The target was a TrfB transcriptional repressor domain-containing protein from Ideonella sakaiensis: MTPEQFEALASLARLQATAESVRMVMVDGLSQVEAGERTGKSKQAVYRDVRKARQVLALARQACGLPPDSAA

The starting binder was an antibody Fv, numbered sequentially along each chain: VH: EVQLVESGGGVVQPGRSLRLSCAASEFTFSKYDMHWVRQAPGKGLEWVALITDKGNHKYYADSVKGRFTISRDNSKNTLYLQMNSLRAEDTAVYYCARDYEEEDNYSVGMDVWGQGTTVTVSS VL: EIVMTQSPAFMSATPGDKVNISCKASQDIIDEVNWYQQKPGEAAIFIIQEATKRLPGISPRFSGSGYGTDFTLTINNIESEDAAYYFCLQAYEDILTFGGGTKVEIK

A model of the two together, with the target as the first chain:
């Protein structure tokens, strides 16, 4: 996704402290392991944080009449 | 077959310390996050602690925070739980457990458990 | 910490029954619930991940459902070997918490 799309998602999902690792995965295309290494988080923590963001994205798409996630 | 074997349990007085060990075999220990879980006699399961595969992240239940320390030695395929300032409510069977690994799925889960070691804290 | 409340604490079932076990979280945890089976004198077995995903080797008689705060483990066509304690676990935070457990007996 684009940086602008991510900033909107981060605001909706209230990602605050988790936003950097989630951005690394969803915008920059890093693996969850690599994002964790760069942010001092476990791969499990990054996985959970990305899943929270994807769930908010799916709900926002549904509210607009769109499919929840084209990659799902 | 994948195995986890706990040891170091026993009977101790309140305020004393014990160190539990968990020996791992038949899998690549250094690739897995590890847990301790306990079960008081006749009670349910209580998660105690987690350590990541590299040992760089550790998490504890509030009931043990500041008293227990989880650690690992990947060169010896061994997980440890140092239990200080033991209390009667720490009396339980202590299990070590391996965190579940699936490709691209890093959700926490405990797929392999040991048989447990018993800790009794009694005056 | 997140509290997981299980109900019922006990149930008795007849072979062939459909059994439902409830687990309620003290806050929204999306789908980050595990289910475990523990037979008397044994360590637990991991049966359901992320509310609905059966682990490899787990009978398709077991299924999980729920989202947010309310979760259910369903055992279809229950068999005598299913007599056990069942526990939910929240995996939403770094500090994990189990539910209080449900004892299932088979008549």
């Amino acid at each position: 996704m684009t940086p602008e799309q991510f900033e909107a998602l981060a605001s909706l999902a209230r990602l605050q402290a988790t936003a950097e690792s989630v951005r690394m995965v969803m915008v920059d295309g890093l693996s969850q392991v690599e994002a964790g290494e760069r942010t001092g988080k476990s791969k499990q923590a990054v996985y959970r944080d990305v899943r929270k963001a994807r769930q908010v994205l799916a709900l926002a798409r549904q509210a607009c009449g769109l499919p929840p996630d084209s990659a799902a | 077959e994948v195995q986890l074997v706990e040891s170091g349990g026993g009977v101790v007085q309140p305020g004393r310390s014990l160190r539990l060990s968990c020996a791992a075999s038949e899998f690549t220990f250094s690739k897995y996050d590890m847990h301790w879980v306990r079960q008081a006699p006749g009670k349910g399961l209580e998660w105690v602690a987690l350590i990541t595969d590299k040992g760089n992240h550790k998490y504890y239940a509030d009931s043990v925070k500041g008293r227990f320390t989880i650690s690992r030695d990947n060169s010896k395929n061994t997980l440890y739980l140092q239990m200080n300032s033991l209390r009667a409510e720490d009396t339980a069977v202590y299990y070590c457990a391996r965190d579940y690994e699936e490709e691209d799925n890093y959700s926490v889960g405990m797929d392999v458990w040991g048989q447990g070691t018993t800790v009794t804290v009694s005056s | 910490e997140i509290v997981m409340t299980q109900s019922p604490a006990f149930m008795s079932a007849t072979p062939g029954d459909k059994v439902n076990i409830s687990c309620k979280a003290s806050q929204d945890i999306i789908d980050e619930v595990n289910w475990y089976q523990q037979k008397p004198g044994e360590a637990a077995i991991f049966i359901i991940q992320e509310a609905t995903k059966r682990l490899p080797g787990i009978s398709p008689r077991f299924s999980g459902s729920g989202y947010g705060t309310d979760f259910t483990l369903t055992i279809n066509n229950i068999e005598s070997e299913d007599a056990a304690y069942y526990f939910c676990l929240q995996a939403y935070e770094d500090i994990l918490t189990f539910g209080g457990g449900t004892k299932v007996e088979i008549k």

The site was a largely helical, basic surface between target Gln32 and Gln55. Heavy-chain loops faced the stretch from Gln32 to Tyr47, while acidic light-chain residues paired with target Arg48 and Arg51. All structures and outcomes below came from a prediction model, and real binding may differ. Each step altered the template, meaning the best design up to then.

There was reason to expect that the first substitution, heavy-chain Asn105Leu in CDR-H3, would weaken binding. Asparagine had formed a hydrogen bond with target Tyr47, and the variant could not be placed reliably on the target. This position may have been poorly suited to a purely hydrophobic side chain.

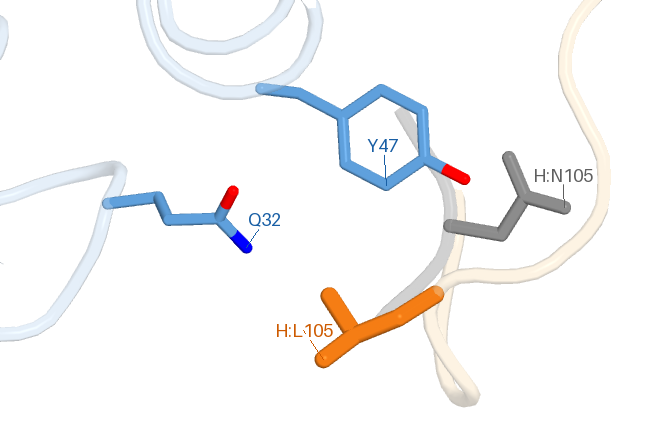
Heavy-chain Asn105Leu, laid onto the template's pose near target Gln32 and Tyr47, with the old side chain gray, the new one orange and target residues blue. Here and below, any dashes link polar atoms that lie close in one sampled model; the text follows the consensus of the predictions, so the two can differ.

The binder was next altered by heavy-chain Asp33Phe/Tyr59Asp/Tyr106Arg and light-chain Tyr92Leu. Its predicted grip loosened, and its placement became uncertain. Asp33 had hydrogen-bonded to target Gln44, and Tyr106 had rested against Gln32, Val33, Lys43, Gln44 and Tyr47. An arginine beside Lys43 might have been repelled, but no single substitution could be blamed.

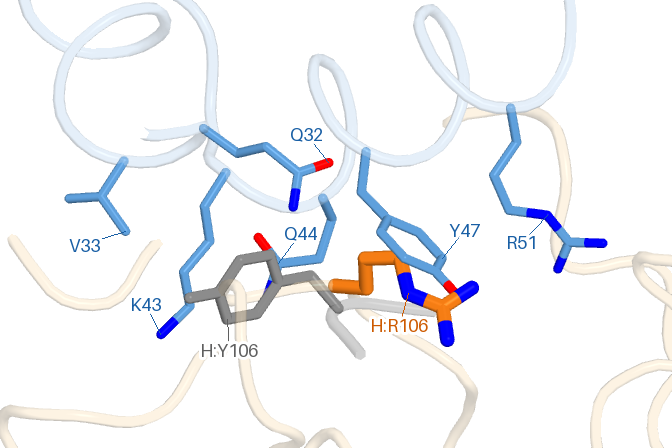
Heavy-chain Tyr106Arg on the template's pose, near target Val33, Lys43 and Tyr47.

For the variant with heavy-chain Lys31Gln/Asn105Phe/Tyr106Trp and light-chain Ile30Leu, computed affinity was lower than the template's. No dependable model of the complex emerged. Lys31 and Ile30 had only grazed the target, so crowding by larger neighboring rings near target Tyr47 was a plausible, untested cause.

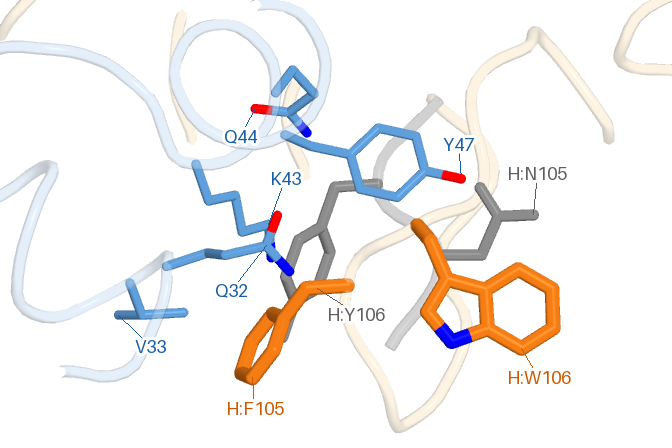
Heavy-chain Asn105Phe/Tyr106Trp on the template's pose, near target Gln32 and Tyr47.

Owing to heavy-chain His57Leu and light-chain Asp94Lys, the modelled complex weakened. Its geometry was again unresolved. His57 had lain along the target's Gly40 to Ser42 loop, and Asp94 had formed a salt bridge with Arg48. Reversing that charge was the likelier liability, although it was not tested alone.

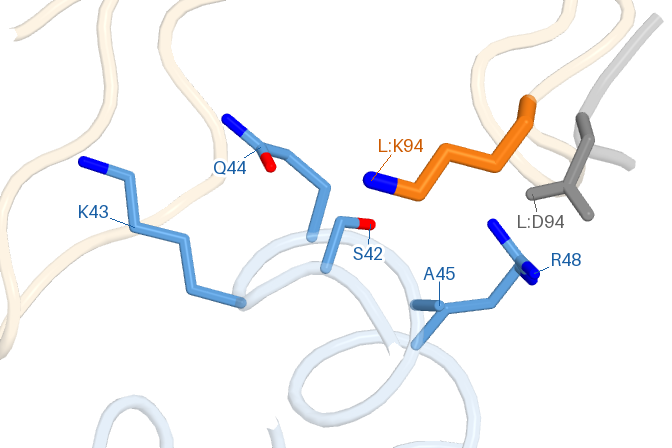
Light-chain Asp94Lys on the template's pose, near target Ser42 and Arg48.

Heavy-chain His57Ile/Val108Tyr gave reason to expect stronger binding. In CDR-H2, isoleucine narrowed the loop contact to target Lys41, while in CDR-H3 tyrosine took over valine's contact with Gln44. Hydrogen bonds also appeared from heavy-chain Asp99 to target Gln44 and from light-chain Asp94 to target Ser42. The pair may have seated the binder more snugly, and this variant became the template.

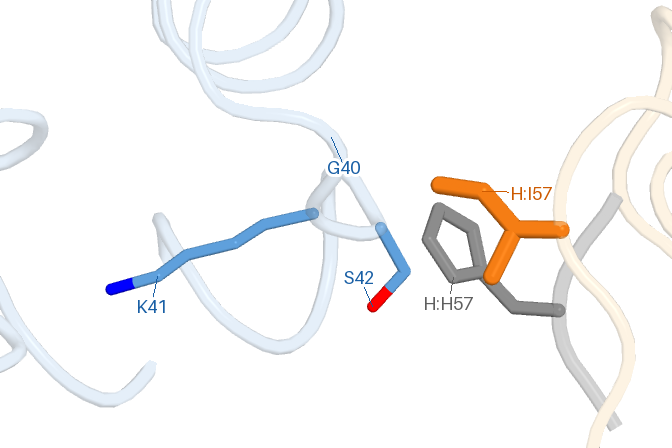
Heavy-chain His57Ile beside target Gly40, Lys41 and Ser42.

The next step introduced light-chain Glu32Met in CDR-L1, and the predicted grip tightened. Glutamate's salt bridge to target Arg51 gave way to methionine lying against Tyr47 and Arg48. Light-chain Ile30 gained contact with target Arg51, while Tyr92 lost touch with Lys52. Since light-chain Asp31 and Glu50 could already balance Arg51, covering nonpolar surface was probably worth more than another charge. Met32 was carried forward.

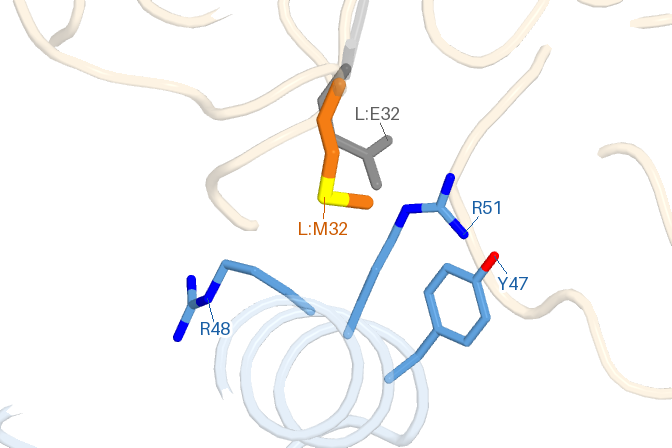
Light-chain Glu32Met beside target Tyr47, Arg48 and Arg51.

With heavy-chain Asp104Gly, computed affinity was similar to the template's. Aspartate had only brushed target Tyr47, and glycine made equally faint contact with Tyr47 and Gln32. This CDR-H3 side chain apparently contributed little, and the template was retained.

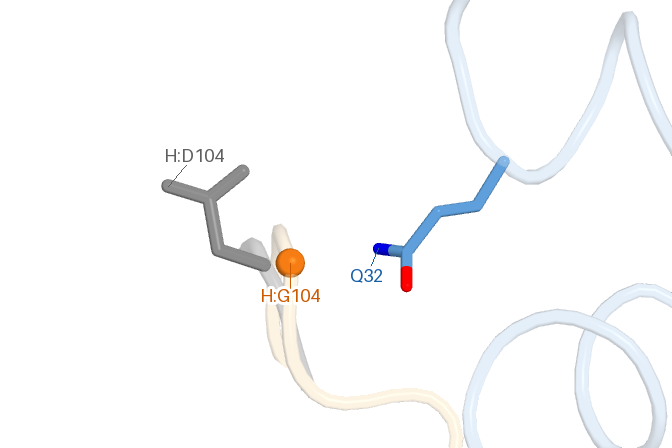
Heavy-chain Asp104Gly near target Gln32.

After heavy-chain Gly55Ala, the modelled complex stayed about as stable as before. Neither residue made lasting contact with the target, so CDR-H2 seemed to accommodate the methyl group without benefit. It was not adopted.

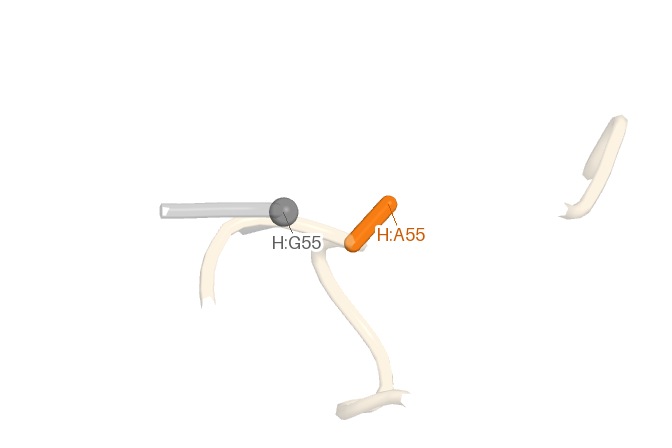
Heavy-chain Gly55Ala, with no target residue close enough to draw.

Heavy-chain Asp99Gln/Tyr106Ile was expected to make binding weaker. Position 99 remained marginal to target Gln44. Isoleucine still met Gln32, Lys43 and Tyr47 but no longer reached Val33, and light-chain Asp94 lost its hydrogen bond to target Ser42. Heavy-chain Tyr59 gained contacts with Ser42, but these apparently did not offset the losses, which may have stemmed from removing the ring.

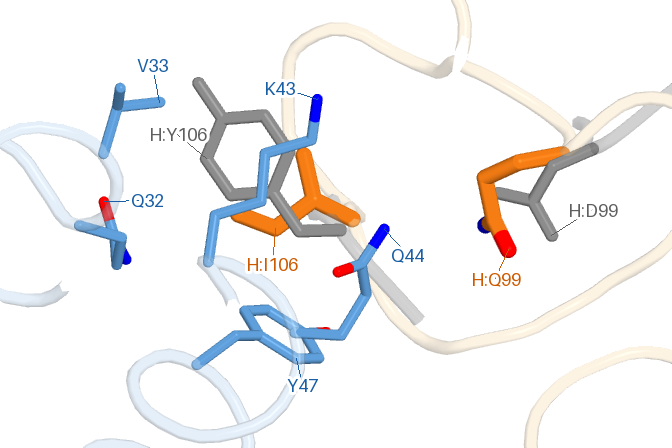
Heavy-chain Asp99Gln/Tyr106Ile near target Val33, Gln44 and Tyr47.

The binder then received heavy-chain Asp33Pro/Glu101Asp/Ser107Asn and light-chain Asp31Asn. Its predicted grip loosened greatly, leaving no trustworthy binding arrangement. In the order listed, the original residues had hydrogen-bonded to target Gln44, paired with Lys43, touched Tyr47 and paired with Arg51. Disturbing both chains' contacts together, with less negative charge facing a basic site, probably exceeded what the interface could absorb.

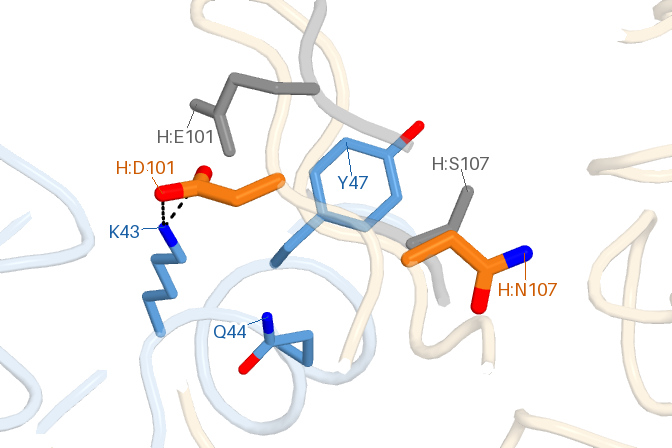
Heavy-chain Glu101Asp/Ser107Asn near target Lys43, Gln44 and Tyr47.

For heavy-chain Tyr59Pro with light-chain Ile30Val, computed affinity was lower. Proline gave up tyrosine's slight contact with target Ser42, and the shorter valine left Arg51 and merely skimmed Lys52. Either the reduced reach or proline's constraint on the CDR-H2 backbone could have been responsible.

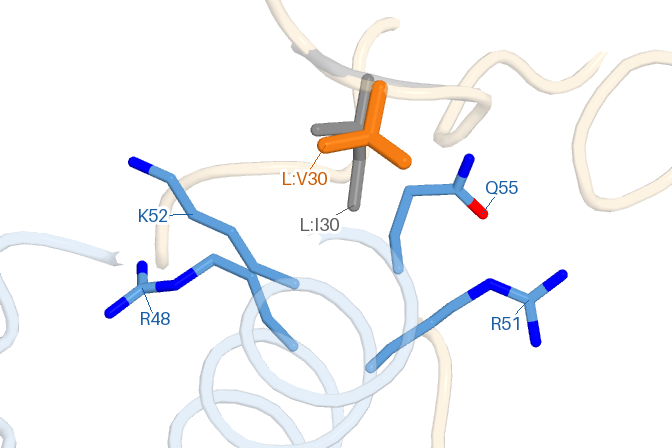
Light-chain Ile30Val near target Arg51 and Lys52.

Owing to heavy-chain Asp33Ala/Tyr106Lys/Ser107Phe and light-chain Met32Gly, the modelled complex weakened sharply. The variant had no well-defined position on the target. It lacked the carboxylate that had bonded to target Gln44, and the residues at 106, 107 and 32 had all rested against Tyr47. Remaking so much of that tyrosine's surroundings was a likely cause.

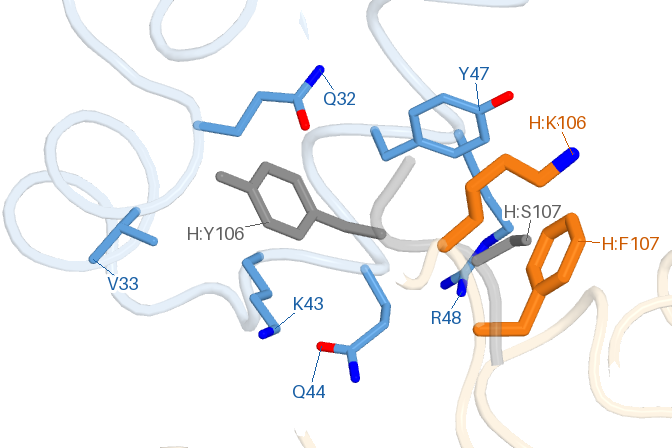
Heavy-chain Tyr106Lys/Ser107Phe near target Lys43 and Tyr47.

Heavy-chain Asp99Asn/Glu101Thr/Asp104Gly/Asn105Arg was expected to make binding neither stronger nor weaker. Threonine lost the salt bridge to target Lys43, but heavy-chain Asp53 formed one instead, and the Gly104 backbone hydrogen-bonded to target Gln32. Arg105 lay against Tyr47 without asparagine's hydrogen bond, so that bond was evidently dispensable here, though the new charge approached Arg51. Gains and losses seemed to cancel, and the template stood.

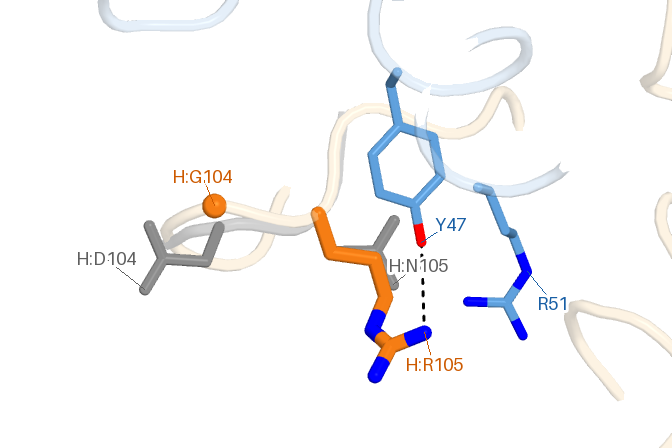
Heavy-chain Asp104Gly/Asn105Arg near target Tyr47 and Arg51.

The binder was next altered by heavy-chain Asp99Asn/Asn105Arg and light-chain Ile30Met/Met32Phe, and its predicted grip tightened. Met30 reached target Lys52 as well as Arg51, and Phe32 added Arg51 to its contacts with Tyr47 and Arg48. Arg105 again leaned on Tyr47, while Asn99 stayed peripheral. Aromatic rings and flexible nonpolar chains can lie favorably along arginine and lysine, which may explain the gain, although no substitution was isolated. All four entered the template.

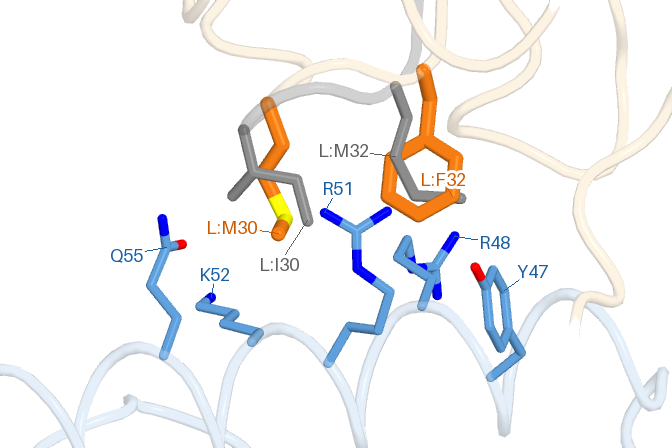
Light-chain Ile30Met/Met32Phe beside target Tyr47, Arg48, Arg51 and Lys52.

With light-chain Phe32Arg, computed affinity was about the same. Arginine kept contact with target Tyr47 and hydrogen-bonded to the Gln44 backbone, perhaps compensating for its like charge near Arg51 and the loss of light-chain Glu50's hydrogen bond to Tyr47. Reaching Tyr47 seemed to matter more here than charge. Phe32 was retained.

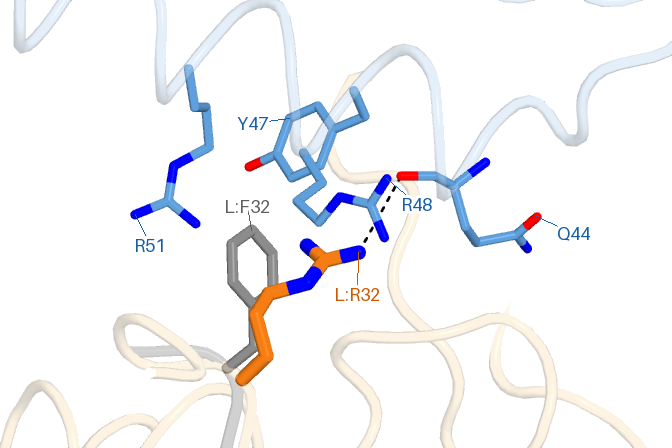
Light-chain Phe32Arg beside target Gln44, Tyr47 and Arg51.

Owing to heavy-chain Thr52Ser, the modelled complex strengthened. Neither CDR-H2 residue steadily touched the target, and heavy-chain Tyr106 even lost a contact with target Gln44, so the contacts did not explain the result. Ser52 joined the template.

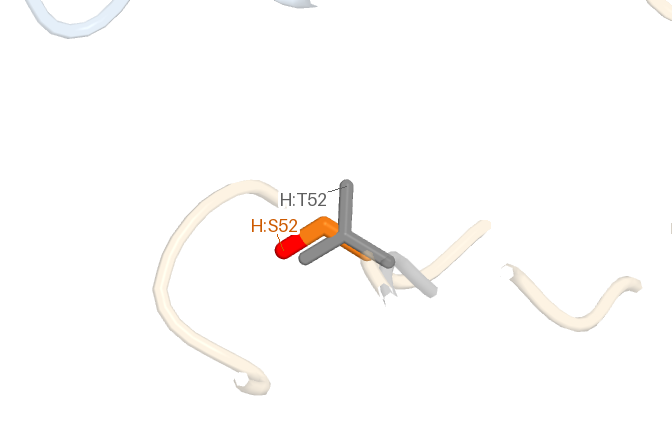
Heavy-chain Thr52Ser, with no target residue close enough to draw.

There was reason to expect that heavy-chain Tyr106Phe with light-chain Phe32Tyr/Glu50Gln/Tyr92Gln would weaken binding. Phe106 preserved tyrosine's contacts, but Tyr32 left target Tyr47 while hydrogen-bonding to Arg51. Gln50 lost the Arg51 salt bridge, Gln92 kept only the backbone hydrogen bond to Arg48, and light-chain Met30 withdrew from target Arg51 and Lys52. These light-chain losses probably outweighed a restored salt bridge between Asp94 and target Arg48, and the template was unchanged.

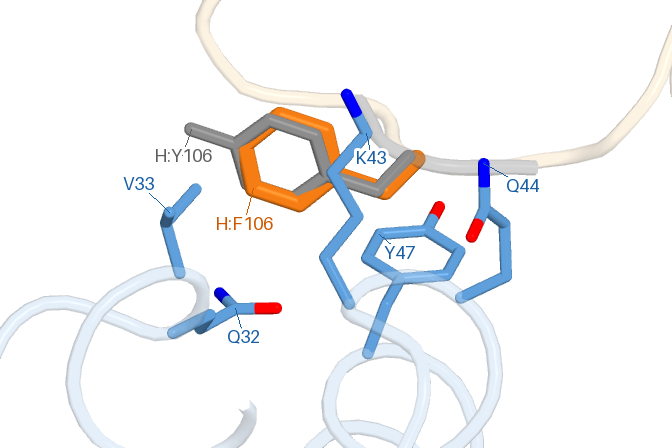
Heavy-chain Tyr106Phe beside target Val33, Lys43 and Tyr47.

The best design overall carried heavy-chain Thr52Ser/His57Ile/Asp99Asn/Asn105Arg/Val108Tyr and light-chain Ile30Met/Glu32Phe. It was predicted to bind far better than the starting antibody, with a confidently modelled interface.

Its sequence was: VH: EVQLVESGGGVVQPGRSLRLSCAASEFTFSKYDMHWVRQAPGKGLEWVALISDKGNIKYYADSVKGRFTISRDNSKNTLYLQMNSLRAEDTAVYYCARNYEEEDRYSYGMDVWGQGTTVTVSS VL: EIVMTQSPAFMSATPGDKVNISCKASQDIMDFVNWYQQKPGEAAIFIIQEATKRLPGISPRFSGSGYGTDFTLTINNIESEDAAYYFCLQAYEDILTFGGGTKVEIK

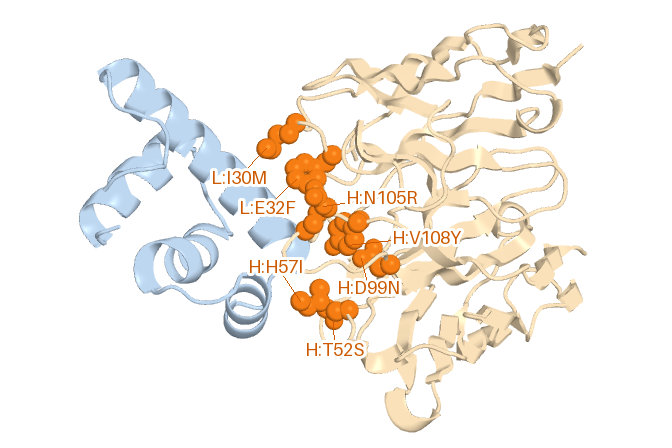
The final complex, with the target pale blue, the binder pale orange and side chains differing from the start as orange spheres.

The predictions favored broad side-chain contact around target Tyr47, supported by acidic partners for the nearby basic residues. In the heavy chain, this meant tyrosine at 106 across target Gln32, Val33, Lys43 and Tyr47, with Tyr108 against Gln44 and Ile57 against Lys41. Heavy-chain Asp33 and Glu101 paired with target Lys43, and Lys54 with Glu37. In the light chain, position 32 suited a large side chain able to reach target Tyr47, such as phenylalanine, methionine or arginine, and position 30 suited a long nonpolar one against Arg51 and Lys52. Light-chain Asp31 and Glu50 balanced target Arg51, while Tyr92 held Arg48 and Asp94 bonded to Ser42.

The predictions disfavored leucine at heavy-chain 105. They also disfavored variants that replaced heavy-chain Asp33 or Tyr106, shortened light-chain 30, or removed the negative charge at light-chain 31, 50 or 94, although those substitutions were only tried in combination. A salt bridge was not always worth keeping: at light-chain 32, a side chain lying close against the target was predicted to serve better.